The starting design was a 122-residue nanobody that sat against a helix and neighbouring loop of its target, a zinc-ribbon domain-containing protein from Feifania hominis. Every structure and binding outcome here was computed, and none was measured.

Target sequence: MGLSGDIMNKVKKATETATQKVGELTESAKLNMEISAVESDINDLYRELGRAVYFAAKTSDSIFDPAELIGKIDGKTDRLVELKAQQDDRRGLKTCAACGKRTDAENEFCPACGKKLD

Starting nanobody, numbered sequentially rather than by an antibody scheme: QVQLQESGGGLVQPGGSLRLSCSASGSTISNYDMGWYRQALGKQRELVANIFSAGVLIYIDSVKGRFTISRDNAKNMVYLQMNSLKPEDTAVYFCNAAPPGEYILYRDAAYWGQGTQVTVSS

Predicted starting complex, target first:
Amino acid sequence: MGLSGDIMNKVKKATETATQKVGELTESAKLNMEISAVESDINDLYRELGRAVYFAAKTSDSIFDPAELIGKIDGKTDRLVELKAQQDDRRGLKTCAACGKRTDAENEFCPACGKKLD
Amino acid sequence: QVQLQESGGGLVQPGGSLRLSCSASGSTISNYDMGWYRQALGKQRELVANIFSAGVLIYIDSVKGRFTISRDNAKNMVYLQMNSLKPEDTAVYFCNAAPPGEYILYRDAAYWGQGTQVTVSS
Repeated sequence: MGLSGDIMNKVKKATETATQKVGELTESAKLNMEISAVESDINDLYRELGRAVYFAAKTSDSIFDPAELIGKIDGKTDRLVELKAQQDDRRGLKTCAACGKRTDAENEFCPACGKKLD
Repeated sequence: QVQLQESGGGLVQPGGSLRLSCSASGSTISNYDMGWYRQALGKQRELVANIFSAGVLIYIDSVKGRFTISRDNAKNMVYLQMNSLKPEDTAVYFCNAAPPGEYILYRDAAYWGQGTQVTVSS
């Protein structure tokens, strides 16, 4: 490898690193936006549940079955858990199996409990 | 201003079916909570069914499983499908439109139709 070959390899690595970082920031922003959208959906569903319960309480013979709304909230909550796990992965985080602390995925040991991380 | 006109009432035998329609004009109903109420002779007006702007449904116990409220925002219509009709369902049925968040507290500020008579005779 000559000097010009070494310079070209360094330029290629720097370019690839910059392109990867831009792509990672773009995907992280999309993920954050989707998380925010799902959180907003859950809050809207909570509001609708509260409105329906309040209406039923003020209307003496009414029947409100919350099962459909609860099912929607459960589905959105499951989706939110999936998205937050993807966010942790992109941020290089992992969860200590011993104590539940979220920590840098590159750590060999949990900074909270000292247990070896998987 | 929302103007409501009910139709589809009439005389029916017990066990029969009717479909009530409520045509709205003056404004889109897409942001309104819509409902059907009824008033039997000598009684106060009571809720039958409500459909929130978000699509959440509420029925009174005596009609749950027999009546279905629905809305078609594109046609500015609300419906009440009434199956397995009983004599105690006899009443004037009113369509109601209430703004979200005010429909419970400001019933007098809600919009009402003129009513349609439903008679279930044995």

From the binder's CDR2, F52 lay against target R51, A52 and F55, and I58 against target A52, F55 and F64. Binder A54 met target E48, and V56 leaned on target F64 and L69. Binder L47, N50 and Y103 also gathered around target F55, while I104 reached target Y54 and K58. In CDR1, D33 formed a salt bridge with target R51. Binder Y59 and D61 made backbone-to-backbone hydrogen bonds with target I63 and D61, respectively. All replacements were in the binder, each made on the current lead, meaning the best design so far.

Trial 1 evaluated F52Y, and the result was a looser predicted binder than the starting design. The phenylalanine had rested on target R51, A52 and F55, whereas the tyrosine variant could not be placed reliably. The only difference is a hydroxyl, which may have found neither room nor a hydrogen-bond partner against the helix.

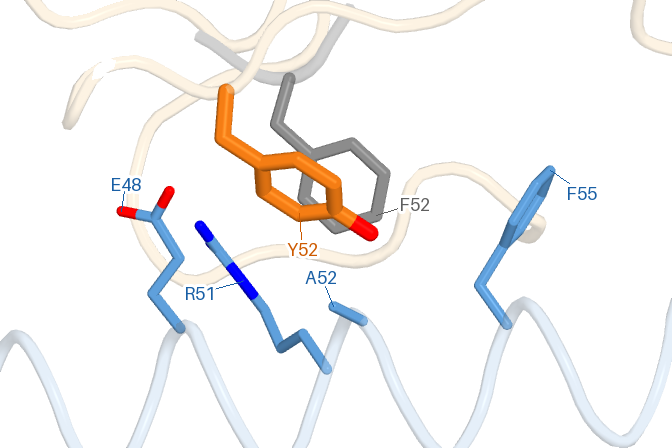
F52Y beside target E48, R51, A52 and F55, with the old side chain gray, the new one orange and target residues blue. The close-ups each come from a single predicted structure, whose polar contacts are dashed; the text follows the consensus of the predictions, so the two can differ.

The Y103W variant of trial 2 was likely to bind about as well as the current lead. Tryptophan lay against target F55 just as tyrosine had, so the larger ring apparently added nothing at this CDR3 position. It was not kept.

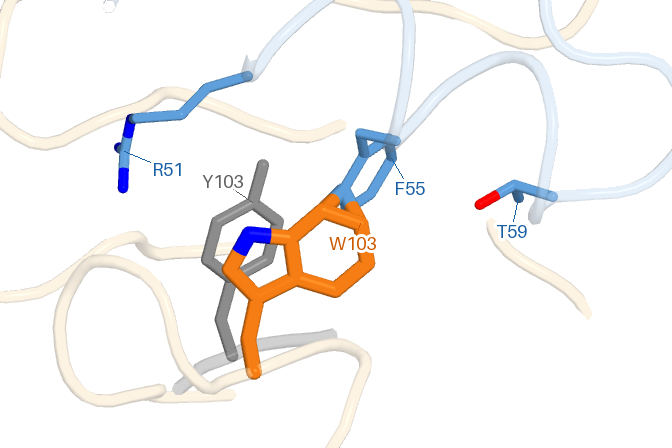
Y103W near target R51, F55 and T59.

Trial 3 introduced D33L and G101S, and what came out was a decline in predicted binding. Leucine could not replace the salt bridge from D33 to target R51, while G101 in CDR3 had only grazed that arginine. The lost charge pair seemed the likelier cause, but the two replacements came together and gave no dependable complex to inspect.

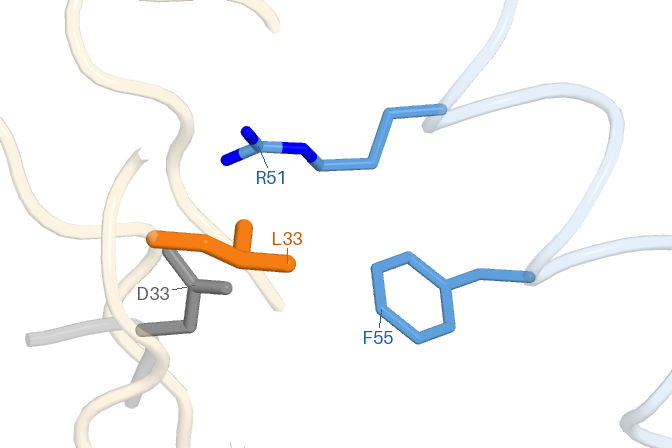
D33L with target R51 and F55.

In trial 4, predicted binding with Y103F and I104V resembled that of the current lead. The original residues had touched target F55, Y54 and K58, and neither new one held a steady contact. Losing those contacts without evident cost suggested that this part of CDR3 contributed little. The lead stayed as it was.

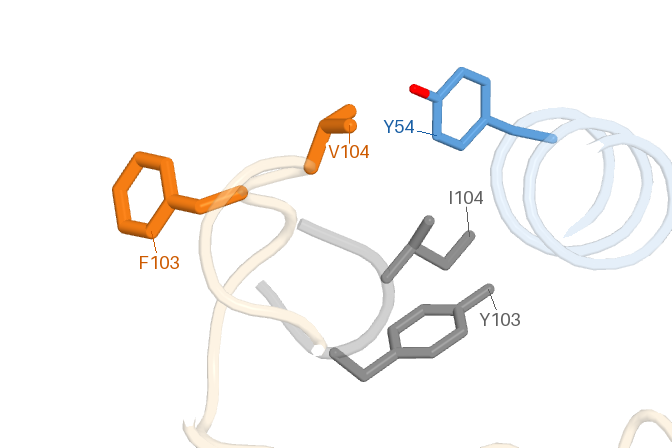
Y103F and I104V near target Y54, with the old binder laid onto the new pose.

Trial 5 combined D33S, I58L and L105F: modelled binding deteriorated against the current lead, and the docking became uncertain. Serine removed the charge facing target R51, and leucine altered the branching of a side chain fitted against target A52, F55 and F64. Either could have mattered. Binder L105, in CDR3, had no lasting contact to lose.

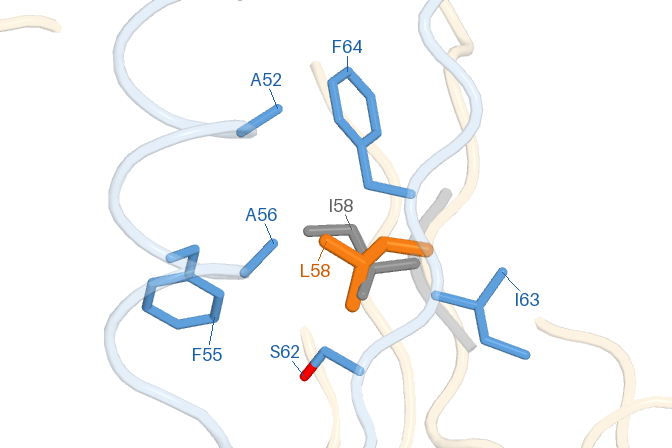
I58L among target A52, F55, A56 and F64.

With A54N, in trial 6, binding was predicted to be compromised. The alanine methyl had rested against target E48, and the asparagine variant found no convincing position on the target. An amide is costly to strip of water unless it gains hydrogen bonds in return, which may have been the difficulty here.

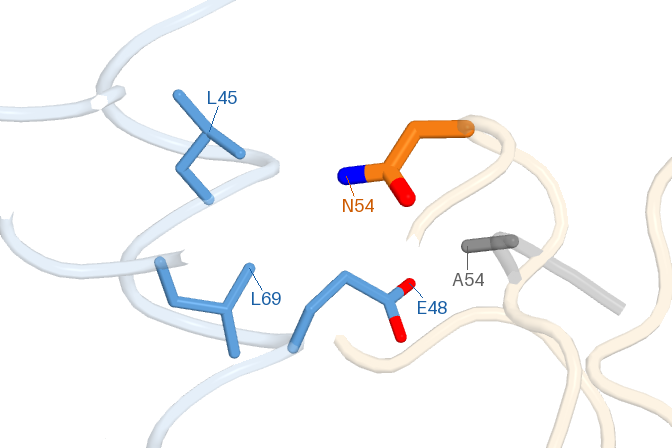
A54N beside target L45, E48 and L69.

Trial 7 tested V56P with I58F, and the nanobody was computed to bind more loosely than the current lead. The valine and isoleucine had covered a hydrophobic patch formed by target A52, F55, F64 and L69. Proline constrains the backbone and phenylalanine needs more room, but without a trustworthy pose their effects could not be told apart.

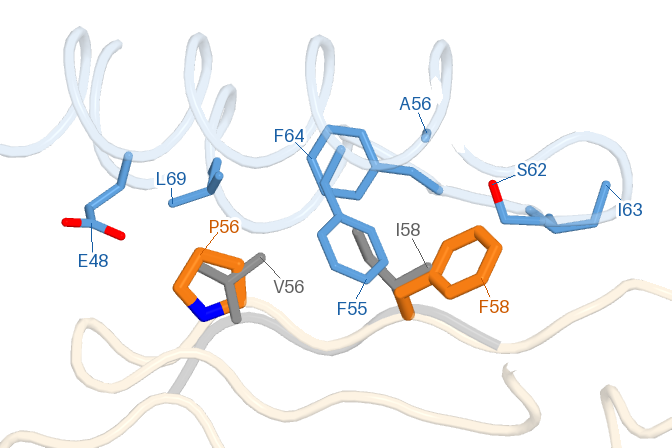
V56P and I58F near target E48, F55, F64 and L69, with the variant laid onto the earlier design's pose.

The G101Y variant in trial 8 was expected to bind about as avidly as the current lead. Tyrosine settled against target R51, which glycine had scarcely reached, yet the added contact brought no evident benefit. The starting design remained the lead.

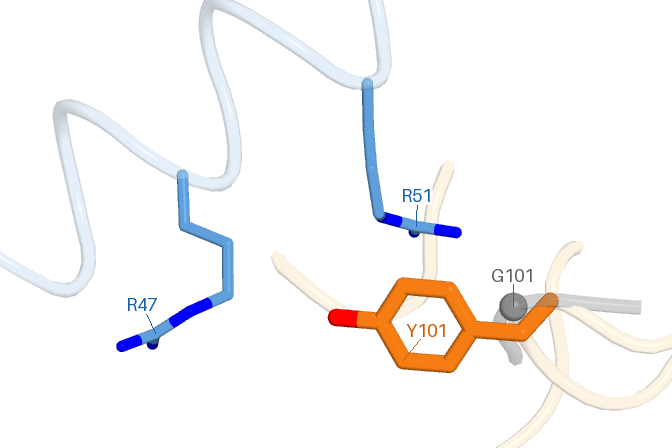
G101Y with target R47 and R51.

Introducing A54L, P100A and G101R in trial 9 gave an improvement in predicted binding. Where alanine had met only target E48, L54 spread across target D44, L45 and E48, and its backbone hydrogen-bonded to target E48 and K72. Its binder neighbours engaged that glutamate too: F52 through packing, S53 through a hydrogen bond and G55 through its backbone. In CDR3, A100 brushed target R51 as proline had, and R101 held no steady contact. The contacts pointed to leucine seating CDR2 more snugly, although it was never tested alone. All three replacements were carried forward.

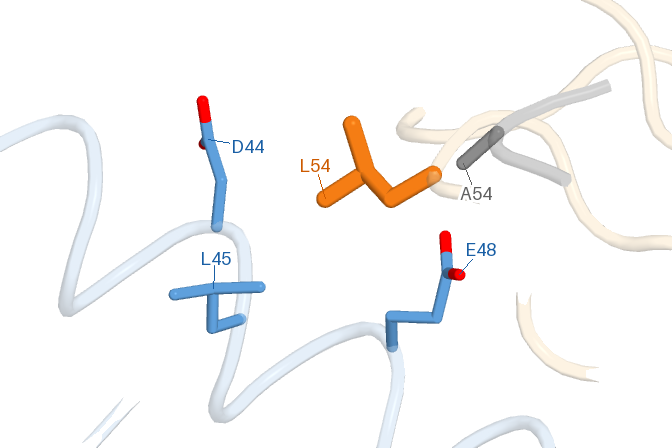
A54L against target D44, L45 and E48.

In trial 10, predicted binding with D33N, F52E and L57F trailed far behind that of the current lead, and no reliable pose emerged. Asparagine gave up the salt bridge to target R51, though it also removed a like charge near target E48. Glutamate put a negative charge where the F52 ring had covered target E48, R51, A52 and F55, plausibly the most damaging part. Binder L57 had only skimmed target I63 and F64.

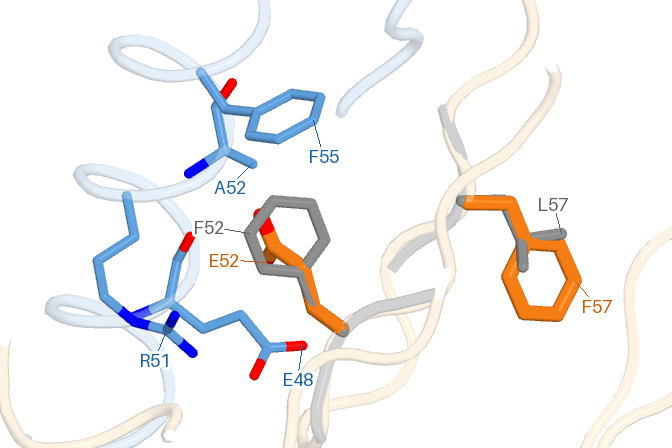
F52E and L57F with target E48, R51, A52 and F55, the variant laid onto the earlier design's pose.

Trial 11 brought S53V, I58V and A100S: computed binding held steady against the current lead. Valine at 53 lost the serine's hydrogen bond to target E48. The shorter V58 kept target F55 and F64 but let go of target A52 and A56, and position 100 stayed at the fringe of target R51. The thinner contacts did not explain the unchanged outcome, and none of the three was retained.

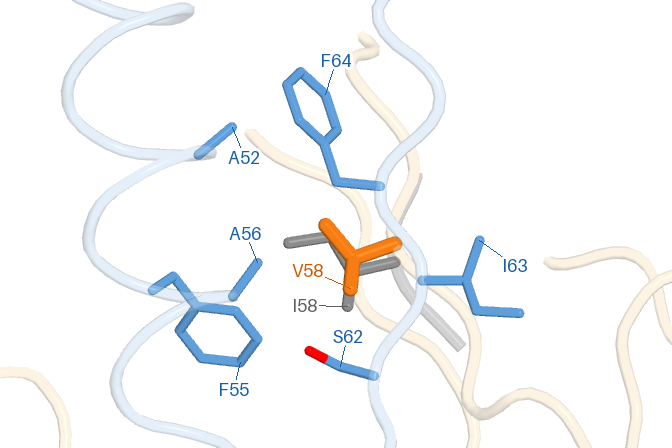
I58V among target A52, F55, A56 and F64.

With L57K and R107Q, in trial 12, binding was predicted to improve. Leucine had lightly touched target I63 and F64, lysine just reached target F64, and CDR3 position 107 had no steady contact before or after. These contacts offered no clear explanation for the gain. Both replacements joined the lead.

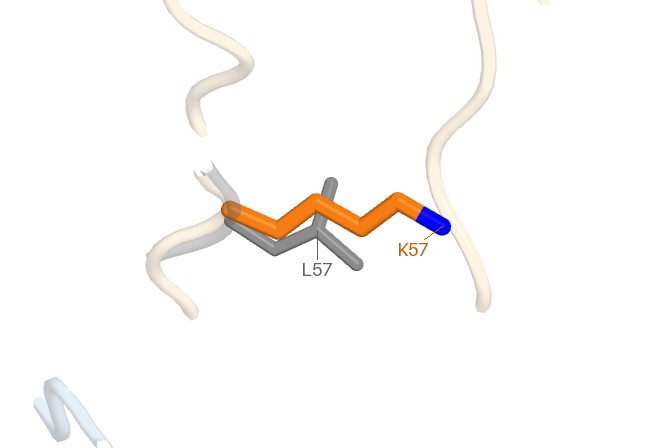
L57K, with no target residue close enough to be drawn.

Trial 13 examined S53P, which yielded a tighter predicted binder than the current lead. Proline surrendered the hydrogen bond to target E48 and made only glancing contact with target E48 and R51, while binder E102 came to rest on that arginine. Valine had lost the same bond in trial 11 without apparent penalty, so it was probably dispensable. Proline may have helped by holding CDR2 in a suitable shape, and it was kept.

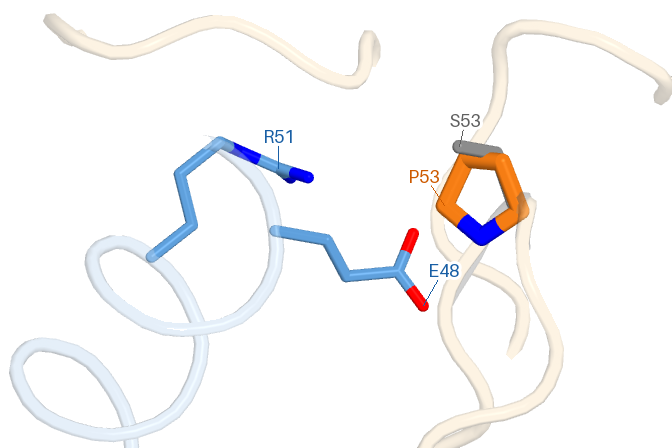
S53P beside target E48 and R51.

The trial 14 variant, carrying P53F, I58V and Y59R, was expected to bind far less avidly than the current lead. Phenylalanine made no more contact than proline had, V58 withdrew from target A52 and A56, and binder G55 lost its backbone hydrogen bond to target E48. R59 preserved the backbone bond to target I63 and also lay against that residue. Since I58V had been tolerated in another combination, suspicion fell on removing the proline or the tyrosine, but neither was isolated.

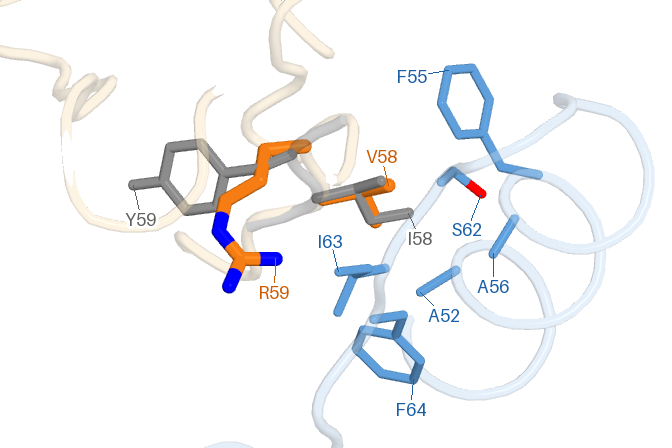
I58V and Y59R near target A52, F55, A56, I63 and F64.

Putting in I58T, Y59L and A100S for trial 15 produced a steep decline in predicted binding. Threonine still met target F55 and F64, but lost target A52 and A56 and brought a hydroxyl into a hydrophobic patch. L59 kept the backbone bond to target I63. Binder S100 gained a backbone hydrogen bond to target R51, while E102 left that arginine. Both this trial and the previous one shortened I58 and replaced Y59, which suggested that the backbone pairing could not make up for changes to these side chains.

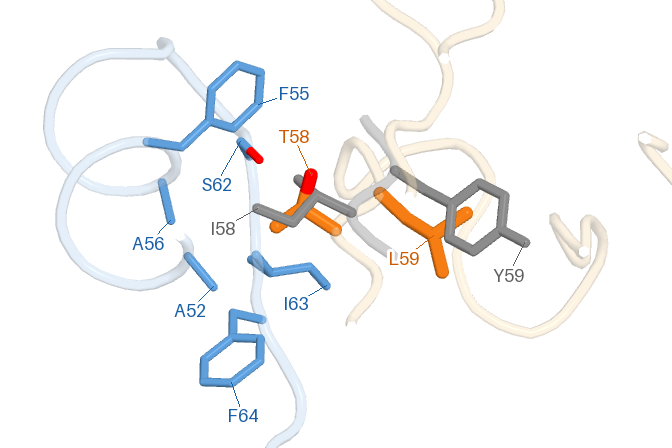
I58T and Y59L near target A52, F55, A56, I63 and F64.

In trial 16, modelled binding by the G55K variant was much like that of the current lead. The glycine's backbone hydrogen bond to target E48 disappeared, and lysine hovered at the edge of target E48 and K72. That bond by itself therefore seemed expendable. Glycine stayed in the lead.

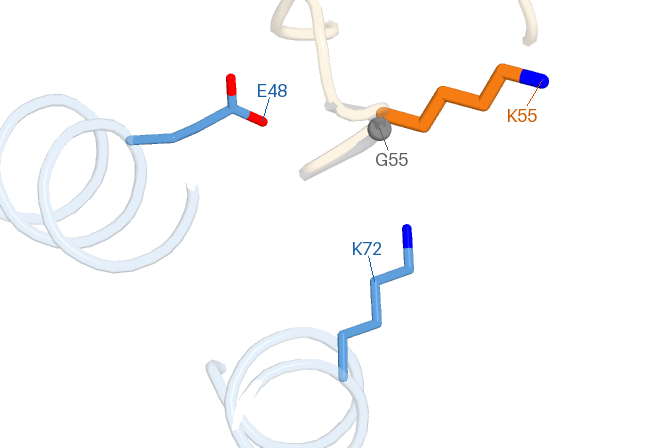
G55K with target E48 and K72.

Trial 17 paired F52H with Y59F: predicted binding deteriorated sharply against the current lead, leaving no credible docked structure. Histidine offered a smaller, more polar ring to target E48, R51, A52 and F55. Binder Y59 had bonded to target I63 through its backbone, which phenylalanine could in principle do as well. Position 52 was thus the stronger suspect, in keeping with the tyrosine and glutamate variants there, though a cost from Y59F could not be excluded.

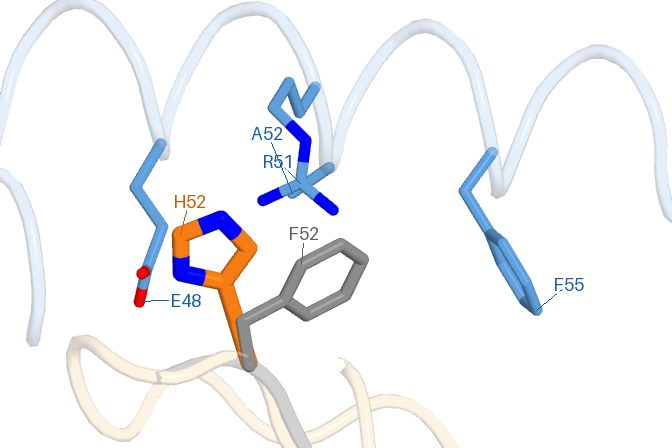
F52H beside target E48, R51, A52 and F55, with the variant laid onto the earlier design's pose.

Once V56A was made in trial 18, binding was expected to improve on the current lead. Alanine kept the valine's backbone hydrogen bond to target E48 and its packing against target E48, F64 and L69. With the partners unchanged, the reason was not apparent, although a smaller side chain may have eased crowding. The replacement was carried forward.

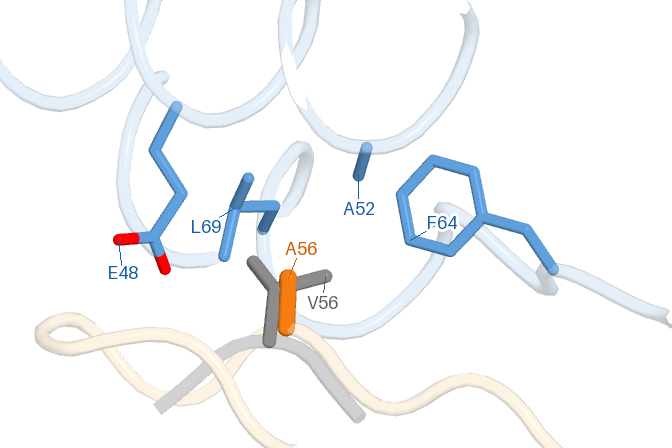
V56A among target E48, A52, F64 and L69.

Trial 19 evaluated A56P, and the result was a looser predicted binder than the current lead. Proline still touched target E48, F64 and L69, but the backbone bond to that glutamate was gone, as expected of a residue with no amide hydrogen. Binder G55 also lost its bond to target E48, and K57 lost a salt bridge that it had by then formed with target E68. Proline here seemed to disturb the surrounding turn, and alanine was retained.

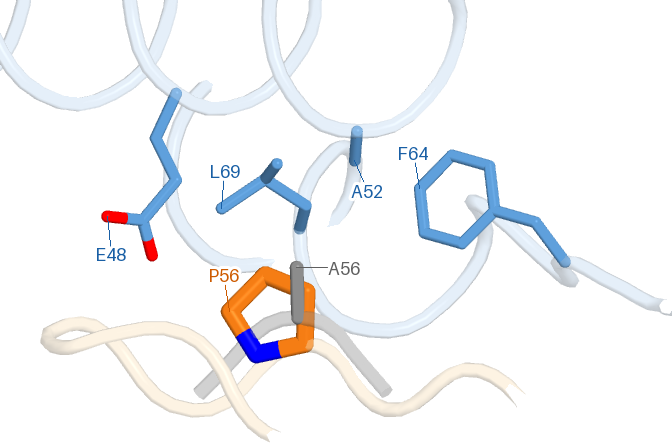
A56P among target E48, A52, F64 and L69.

The best design overall was the one from trial 18, carrying S53P, A54L, V56A, L57K, P100A, G101R and R107Q. It was predicted to bind far better than the starting nanobody, and its interface was modelled with confidence.

Final sequence: QVQLQESGGGLVQPGGSLRLSCSASGSTISNYDMGWYRQALGKQRELVANIFPLGAKIYIDSVKGRFTISRDNAKNMVYLQMNSLKPEDTAVYFCNAAPAREYILYQDAAYWGQGTQVTVSS

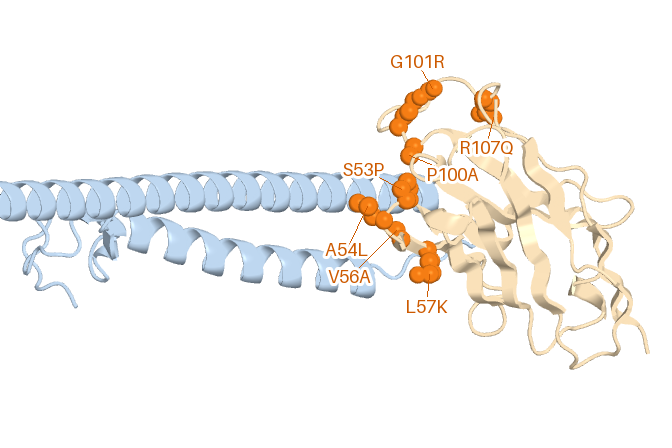
The whole final complex, with the target pale blue, the binder pale orange and side chains that differ from the start shown as orange spheres.

Against this target, the predictions favored an interface carried mainly by CDR2. They preferred phenylalanine at binder position 52, lying across target E48, R51, A52 and F55, and isoleucine at 58, covering target A52, F55, A56 and F64. Between these, the best arrangement had proline at 53, a hydrophobic leucine at 54 reaching target D44 and L45, and a small alanine at 56, with the backbone of 54 to 56 hydrogen-bonding to target E48. Around that core, binder D33, K57 and E102 supplied opposite charges to target R51, E68 and R47, respectively. Binder L47 and N50 flanked target F55, and the backbones of binder Y59 and D61 paired with the target loop.

The predictions disfavored a more polar side chain at binder position 52, asparagine at 54 and proline at 56. Variants that removed D33, replaced Y59, or put leucine, phenylalanine or threonine at 58 also fared worse, though always alongside other replacements. Larger aromatic side chains at CDR3 positions 101 and 103 were tolerated but brought no predicted gain.